The target is a UbiC transcription regulator-associated domain-containing protein from Sphingomonas.

Target sequence: MYALYFRDLSSRESVTIHKSERLAMDELAARVRLGWLDTLGPRSLDPDVMISRYFETEPAYYSIVKISIRKRNQDI

Starting antibody Fv, numbered sequentially along each chain: VH: QVQLQQSGAELARPGASVKLSCKASGYTFTDFKMNWVKQRTGQGLEWIGEILPFTGKTYYNEKFKGKATLTADKSSSTAYMQLSSLTSEDSAVYFCTRAVNGSGYFPYYIDYWGQGTLVTVSA VL: QAVVTQESALTTSPGETVTLTCRSSTGIDPDEHDANWVQEKPDHLFTGLIGGTSNRIPGVPARFSGSLIGDKAALTITGAQTEDEAIYFCALKSSRTWVFGGGTKLTVL

A model of the two together, with the target as the first chain:
């Protein structure tokens, strides 16, 4: 299981739970796409390029953390 | 029409470095990822790494960290791979290939390939 | 690191249906992995065929299809043609990494 923490450009926050890292990344890409601002420039079709541009600007932030039954995982 | 034109064959001595190029045309270079793949004779393909030309960010196969360095020049639509500290194990054909995501991380394609660059490392 | 295994060689005839398979030593999970299929013809002519396990890349002939069959990724060629004689590589994407299979040499008699 993976938790996605997402804070948008208006400082609105959410946490969602996903079966895999890939599904968490797809949700992140969808949220970035929906909240894209023209002031960031053209929105790239490639989700890695799009996400990189979006999170260059405060207050936008995200973190994806693996939820493990038996291990602490402190990576972001 | 999408084309990836790679630089010509390289003949190098052990310990030297070579820099391979991959010139993209027929699409917007900064909208897509570029990957590099190694093919040794009688062996399969090995993924070397990926570059995002728009940001210059790179991701490497751990096996190739310290061996390969990926760069891109947005103004000439050209991706580069430098191979350092060459050994006979680096003798191979090297390909650049374009990677595409859909609107999310699915589906992921490797669609267009360069013609390959032969690197021969010989004492 | 996963090991990706393919048939080393297969033989078919024009008009026949043939299925190439791709297995990972750690399994294939459709929620975490992405299978690509790539065709190599003589003179290092590589062409992408399938991404996302089942998505045909635009411009690829409809006779090529991708799927999961049991615990394997599969490339099916429905109505093989003589120009389909090639080496077919499976590539599995997990997170940011790719692992290629050894390739299947398909002969079309």
């Amino acid at each position: 299981m993976y938790a996605l923490y997402f804070r948008d450009l208006s400082s609105r926050e959410s946490v969602t739970i996903h079966k895999s890292e890939r599904l968490a990344m797809d949700e992140l890409a969808a949220r970035v796409r929906l909240g894209w601002l023209d002031t960031l420039g053209p929105r790239s079709l490639d989700p890695d390029v799009m996400i990189s541009r979006y999170f260059e600007t405060e207050p936008a932030y995200y973190s994806i953390v693996k939820i493990s039954i038996r291990k602490r995982n402190q990576d972001i | 029409q999408v084309q990836l034109q790679q630089s010509g064959a390289e003949l190098a001595r052990p310990g030297a470095s070579v820099k391979l190029s991959c010139k993209a045309s027929g699409y917007t270079f900064t909208d897509f990822k570029m990957n590099w793949v190694k093919q040794r004779t009688g062996q399969g393909l090995e993924w070397i790494g990926e570059i995002l030309p728009f940001t210059g960010k790179t991701y490497y196969n751990e096996k190739f960290k310290g061996k390969a360095t990926l760069t891109a020049d947005k103004s000439s639509s050209t991706a580069y791979m430098q191979l350092s500290s060459l050994t006979s194990e680096d003798s191979a054909v090297y390909f650049c290939t374009r990677a595409v995501n859909g609107s999310g991380y699915f589906p992921y394609y490797i669609d267009y390939w360069g013609q390959g660059t032969l690197v021969t490392v010989s004492a | 690191q996963a090991v990706v295994t393919q048939e080393s060689a297969l033989t078919t005839s024009p008009g026949e249906t043939v299925t190439l398979t791709c297995r990972s030593s750690t399994g294939i999970d459709p929620d975490e992995h992405d299978a690509n299929w790539v065709q190599e013809k003589p003179d290092h002519l590589f062409t992408g065929l399938i991404g996302g396990t089942s998505n045909r890349i635009p411009g690829v002939p409809a006779r090529f299809s991708g799927s999961l069959i049991g615990d394997k990724a599969a490339l099916t060629i429905t109505g093989a043609q003589t120009e389909d004689e090639a080496i077919y590589f499976c590539a599995l994407k997990s997170s940011r990494t790719w692992v290629f299979g050894g390739g299947t040499k398909l002969t079309v008699l």

All structures and binding outcomes here are computed, and none has been measured.

## Heavy-chain Gly102 to Arg

The first variant changes heavy-chain Gly102, in CDR-H3, to Arg. The starting design, our incumbent, has no reliable pose, so the glycine has no assignable contacts. With this change, binding is expected to decrease. The variant also fails to settle on the target, leaving no contacts to explain the loss. We keep Gly102.

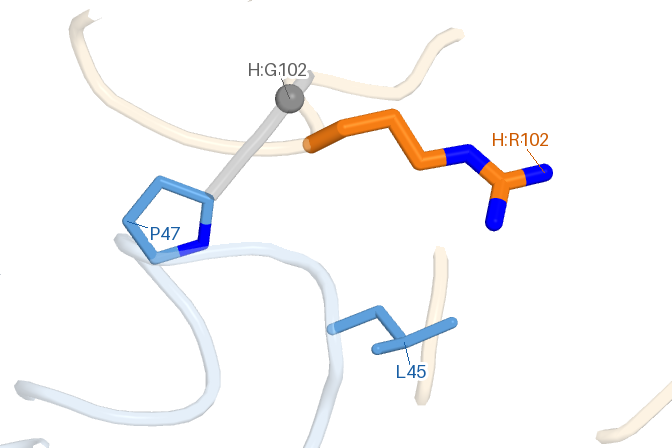
Heavy-chain Gly102 to Arg near target Leu45 and Pro47, with the old residue gray, the new one orange and the target's residues blue. Only one of the repeated predictions is pictured each time, with dashes for its possible hydrogen bonds; the discussion ignores those that don't recur across predictions.

## Heavy-chain Asp31 to Glu and Phe54 to Tyr

Still without a pose, we change heavy-chain Asp31 to Glu in CDR-H1 and Phe54 to Tyr in CDR-H2. This variant is predicted to bind more tightly than the incumbent, and replaces it.

A credible complex now appears, with Glu31 against target Ser44 and Tyr54 against target Val49 and Arg53. The longer acid may reach the target's loop more easily, and a hydroxyl-bearing ring may suit a partly polar helix face, but we cannot divide the credit.

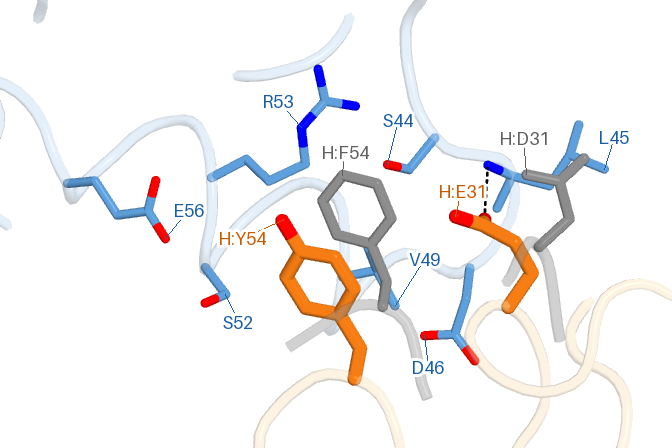
Heavy-chain Asp31 to Glu and Phe54 to Tyr, with target Ser44, Val49 and Arg53.

## Light-chain Thr97 to Arg

Light-chain Thr97, in CDR-L3, has no persistent contact with the target. For its change to Arg, the model expects binding to hold about level. The arginine finds no steady partner either, which probably explains the indifference, although heavy-chain Lys33 gains packing against target Asp46. Thr97 stays.

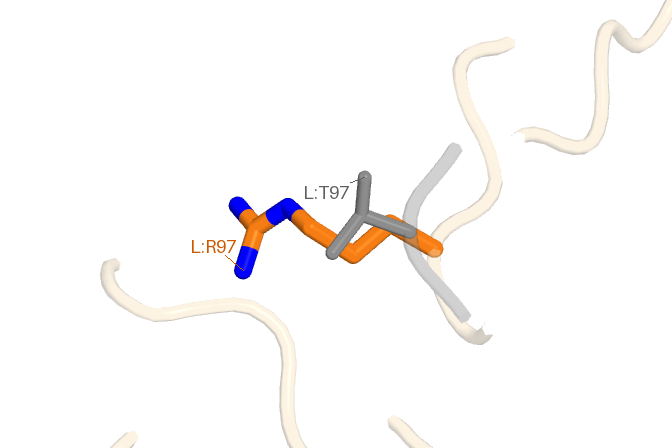
Light-chain Thr97 to Arg, with no target residue near enough to draw.

## Heavy-chain Glu31 to Val and light-chain Asp34 to Thr

Heavy-chain Glu31, which rests on target Ser44, becomes Val, and light-chain Asp34, salt-bridged from CDR-L1 to target Arg22, becomes Thr. Together they greatly weaken predicted binding, and the pose becomes unreliable. Threonine cannot replace the charge pairing and valine is short and nonpolar, so either could be responsible. Both acids stay.

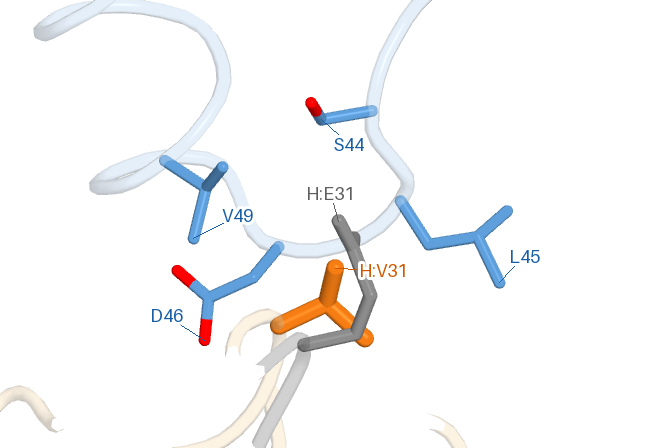
Heavy-chain Glu31 to Val, laid onto the earlier design's pose near target Ser44, Leu45, Asp46 and Val49.

## Heavy-chain Lys33 to Val and Tyr54 to Arg

Here heavy-chain Lys33 becomes Val and Tyr54 becomes Arg. The lysine bridges target Asp46 and Asp48, while the tyrosine lies on target Val49 and Arg53. Modelled with the target, this variant seems a much weaker binder, with no dependable pose. Valine cannot balance the two acids, and Arg54 would bring positive charge toward target Arg53. Either could do the damage, and neither is kept.

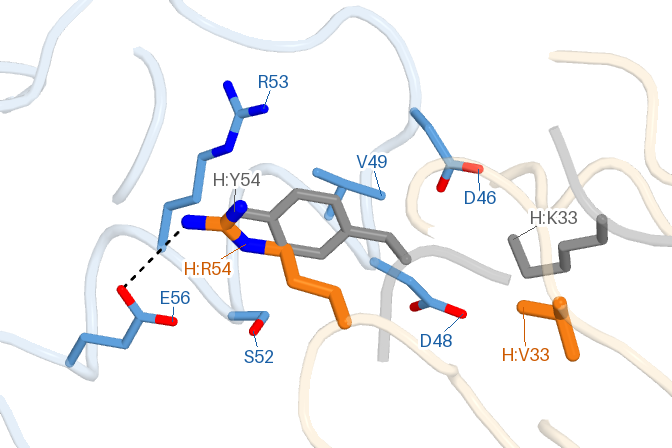
Heavy-chain Lys33 to Val and Tyr54 to Arg, with target Asp46, Asp48, Val49 and Arg53.

## Heavy-chain Tyr54 to Leu and Gly104 to Val

Heavy-chain Tyr54, on target Val49 and Arg53, becomes Leu, and Gly104, which grazes target Asp26, Arg33 and Pro47 from CDR-H3, becomes Val. If we introduce both, the prediction is far looser binding. No clear pose survives. Leucine lacks the ring and hydroxyl, and a branched valine may crowd the loop, though the two effects cannot be separated. The incumbent stands.

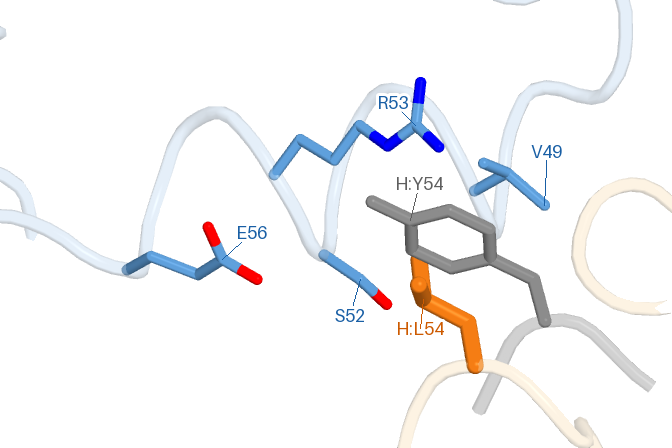
Heavy-chain Tyr54 to Leu, with target Val49, Ser52, Arg53 and Glu56.

## Heavy-chain Leu52 to Asn

Heavy-chain Leu52, in CDR-H2, sits against target Asp48 and Val49. Once it becomes Asn, binding is expected to fall below the incumbent's. The pose turns uncertain, plausibly because a polar amide of similar size is a poor substitute for leucine's hydrophobic fit against the valine. We keep Leu52.

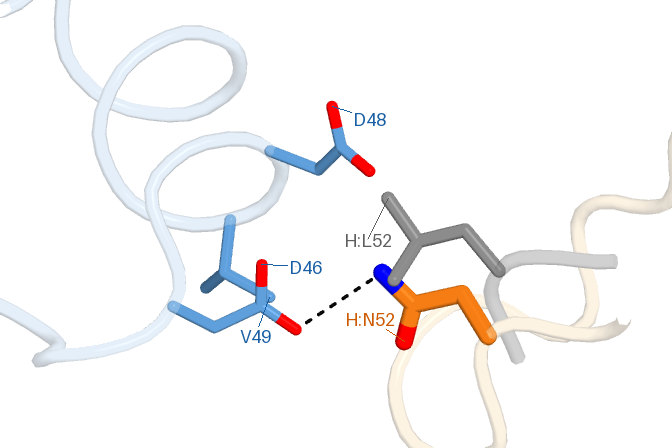
Heavy-chain Leu52 to Asn, with target Asp46, Asp48 and Val49.

## Heavy-chain Leu52 to Phe

The same heavy-chain leucine, against target Asp48 and Val49, now becomes Phe. The complex is predicted to be much less tight than the incumbent's, and its geometry is unresolved. Hydrophobicity alone seems insufficient, and a rigid, flat ring may not fit where the branched leucine does. The change is dropped.

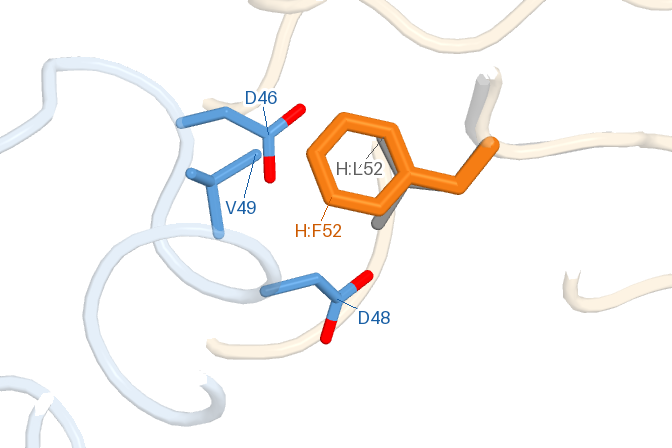
Heavy-chain Leu52 to Phe, laid onto the earlier design's pose beside target Asp46, Asp48 and Val49.

## Heavy-chain Tyr54 to Trp and light-chain Pro30 to Ala

Heavy-chain Tyr54, on target Val49 and Arg53, becomes Trp, while light-chain Pro30, which brushes target Arg22 from CDR-L1, becomes Ala. For this pair, the model expects binding to fall sharply, and it gives no trustworthy pose. The indole may be too large, or losing proline may loosen the light-chain loop. We keep Tyr54, noting that each of its replacements has come with a second change.

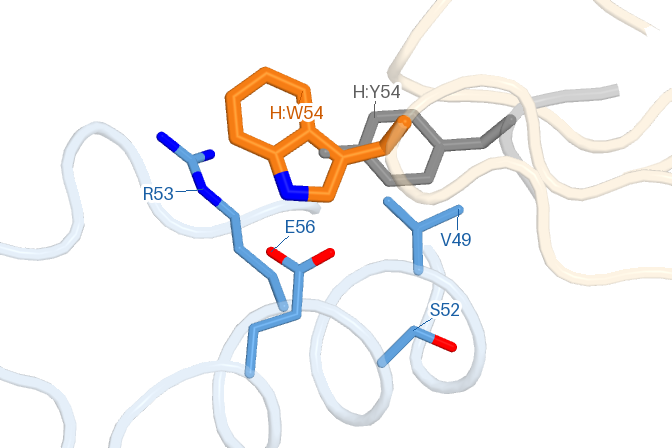
Heavy-chain Tyr54 to Trp, with target Val49, Ser52, Arg53 and Glu56.

## Heavy-chain Leu52 to Trp

Heavy-chain Leu52 to Trp puts a still larger ring at the contact with target Asp48 and Val49. This weakens predicted binding and again leaves no settled pose. The loss is smaller than with Phe, so bulk alone does not explain the order. The position seems to want leucine's combination of shape and hydrophobicity, and Leu52 remains.

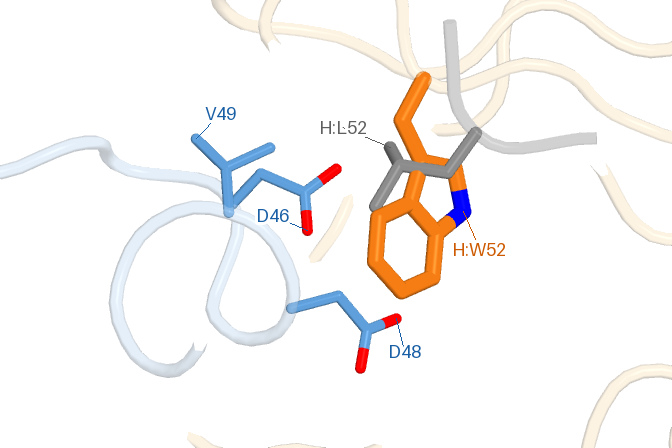
Heavy-chain Leu52 to Trp, with target Asp46, Asp48 and Val49.

## Heavy-chain Asn101 to Gly

Heavy-chain Asn101, which leans on target Pro47 from CDR-H3, becomes Gly. In the modelled complex this variant appears a much stronger binder, and it becomes the incumbent.

Gly101 only skims target Asp46, Pro47 and Asp48, but other heavy-chain residues gain packing: Phe32 on target Leu45, and Lys33 and Val100 on target Asp46. Heavy-chain Tyr105 gives up its packing on target Met25 and Asp26 and its backbone hydrogen bond to the latter. Removing the side chain probably lets the antibody settle closer around the target's Leu45 to Pro47 loop.

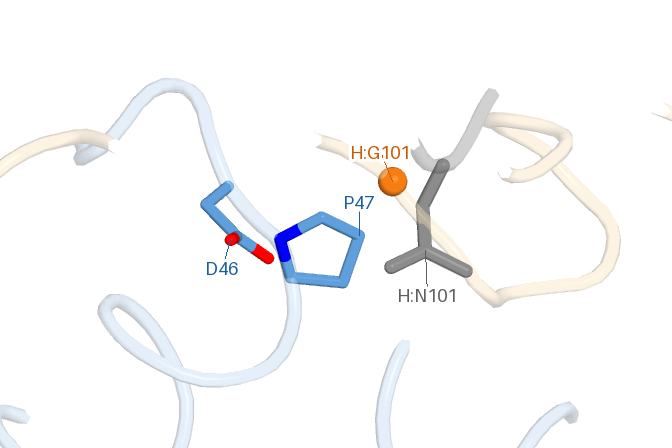
Heavy-chain Asn101 to Gly, with target Asp46 and Pro47.

## Heavy-chain Ser103 to Asp and light-chain His33 to Asp

Heavy-chain Ser103, in CDR-H3 against target Pro47, and light-chain His33, in CDR-L1 and just reaching target Arg22, both become Asp. With these introduced, we see tighter predicted binding, and both are carried forward.

Heavy-chain Asp103 forms a salt bridge with target Arg33 and packs on target Ala29 and Pro47, though it lies near the like charge of target Asp26. Light-chain Asp33 makes no lasting contact. Elsewhere in the heavy chain, Glu31 trades a hydrogen bond to the target Leu45 backbone for one to Ser44, and Tyr54 adds target Ser52, while Phe32 leaves target Leu45 and Tyr105 leaves target Ala29. The new salt bridge is the likeliest benefit, but no variant isolates it.

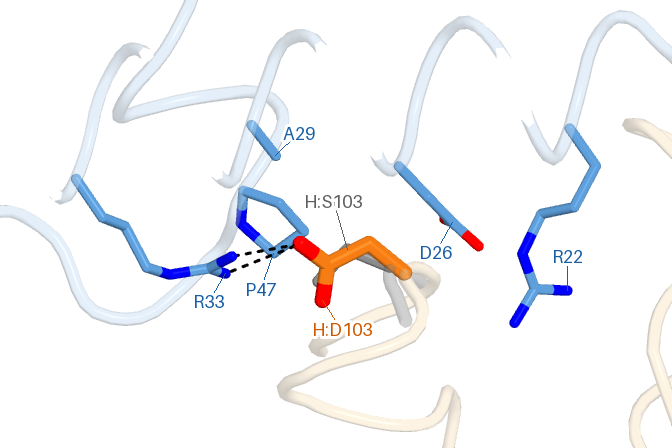
Heavy-chain Ser103 to Asp, with target Asp26, Ala29, Arg33 and Pro47.

## Heavy-chain Val100 to Arg and Phe106 to Leu

In CDR-H3, heavy-chain Val100, against target Asp46, becomes Arg, and Phe106, against target Leu45, becomes Leu. With both in place, binding is expected to decrease. Arg100 packs on target Leu45 and Asp46 without forming a salt bridge, and Leu106 still meets Leu45. The contacts do not really explain the loss, though an unpaired charge or a smaller hydrophobic surface could contribute. Neither change is kept.

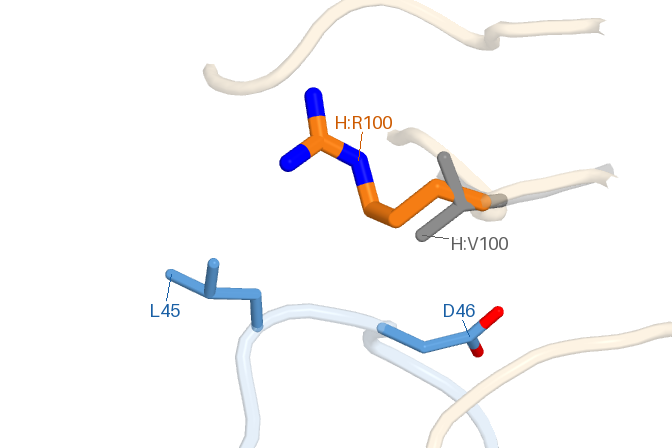
Heavy-chain Val100 to Arg, with target Leu45 and Asp46.

## Heavy-chain Glu31 to Gly and Gly102 to Tyr

Heavy-chain Glu31, hydrogen-bonded to target Ser44, becomes Gly, and Gly102, lightly touching target Arg22 and Pro47, becomes Tyr. This variant is predicted to bind far less tightly than the incumbent. Gly31 loses the hydrogen bond and merely grazes target Asp46 and Val49, while Tyr102 makes only glancing contact with target Arg22, Pro47 and Asp48. The lost bond, a constrained loop, or both may be to blame. The incumbent stays.

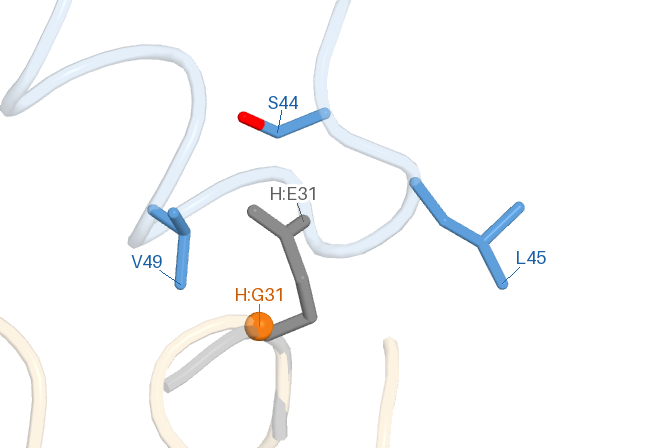
Heavy-chain Glu31 to Gly, with target Ser44, Leu45 and Val49.

## Heavy-chain Gly102 to Ser

Now heavy-chain Gly102, near target Arg22 and Pro47, changes alone, to Ser. For this variant, the model expects binding to drop steeply. Ser102 only brushes target Pro47, and heavy-chain Asp103 no longer sits near target Asp26, a relief that does not compensate. The contacts explain little, but since variants with Arg and Tyr also lost ground, the loop may need a backbone conformation that glycine adopts most easily. We keep Gly102.

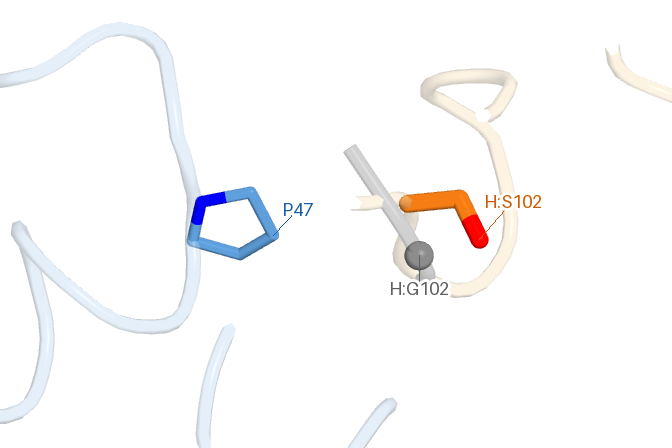
Heavy-chain Gly102 to Ser, beside target Pro47.

## Heavy-chain Thr30 to Ala and Gly101 to Ala

Heavy-chain Thr30, grazing target Val49 from CDR-H1, and Gly101, whose backbone now hydrogen-bonds to target Asp46, both become Ala. The pair markedly weakens predicted binding and is not kept.

Ala30 still grazes target Val49, but Ala101 packs on target Pro47, as Asn101 did, and the pose shifts. Heavy-chain Lys33 loses its salt bridge to target Asp46, Val100 leaves that same residue, and Tyr54 leaves target Glu56. In exchange, heavy-chain Gly104 hydrogen-bonds through its backbone to target Arg33, and Tyr105 returns to target Met25 and Ala29. Even a methyl at position 101 may hold the loop away from Asp46, though a contribution from Ala30 cannot be excluded.

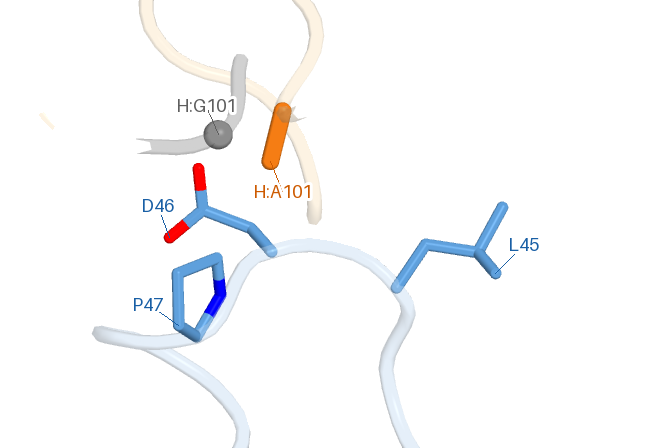
Heavy-chain Gly101 to Ala, with target Leu45, Asp46 and Pro47.

## What the target wants

The best design carries heavy-chain Asp31 to Glu, Phe54 to Tyr, Asn101 to Gly and Ser103 to Asp, plus light-chain His33 to Asp. It has a confidently modelled interface and is predicted to bind far better than the start.

Final sequence: VH: QVQLQQSGAELARPGASVKLSCKASGYTFTEFKMNWVKQRTGQGLEWIGEILPYTGKTYYNEKFKGKATLTADKSSSTAYMQLSSLTSEDSAVYFCTRAVGGDGYFPYYIDYWGQGTLVTVSA VL: QAVVTQESALTTSPGETVTLTCRSSTGIDPDEDDANWVQEKPDHLFTGLIGGTSNRIPGVPARFSGSLIGDKAALTITGAQTEDEAIYFCALKSSRTWVFGGGTKLTVL

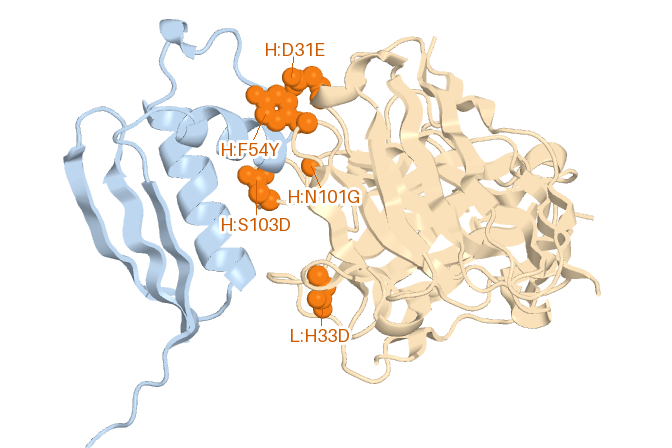
The whole final complex, with the target pale blue, the antibody pale orange and the side chains that differ from the start as orange spheres.

The predictions favor complementary charges around a closely fitted CDR-H3. Target Asp46 and Asp48 pair with heavy-chain Lys33, and Asp48 also with light-chain Arg96. Target Arg33 takes the acid of heavy-chain Asp103 and packs against Tyr105. Target Arg22 is held by light-chain Asp34 and Glu32, the latter also hydrogen-bonding to target Ser20.

On the heavy chain, the model prefers leucine at 52 against target Asp48 and Val49, and glycine at 101 and 102. With less certainty, because they were only changed in pairs, it favors Glu31 reaching target Ser44, Tyr54 lying along the target helix and hydrogen-bonding to Glu56, Val100 on target Asp46, Phe106 on target Leu45, and Gly104 offering its backbone to target Asp26.

The predictions argue against adding side chains at those glycines, putting a ring or an amide at heavy-chain 52, or removing the paired charges.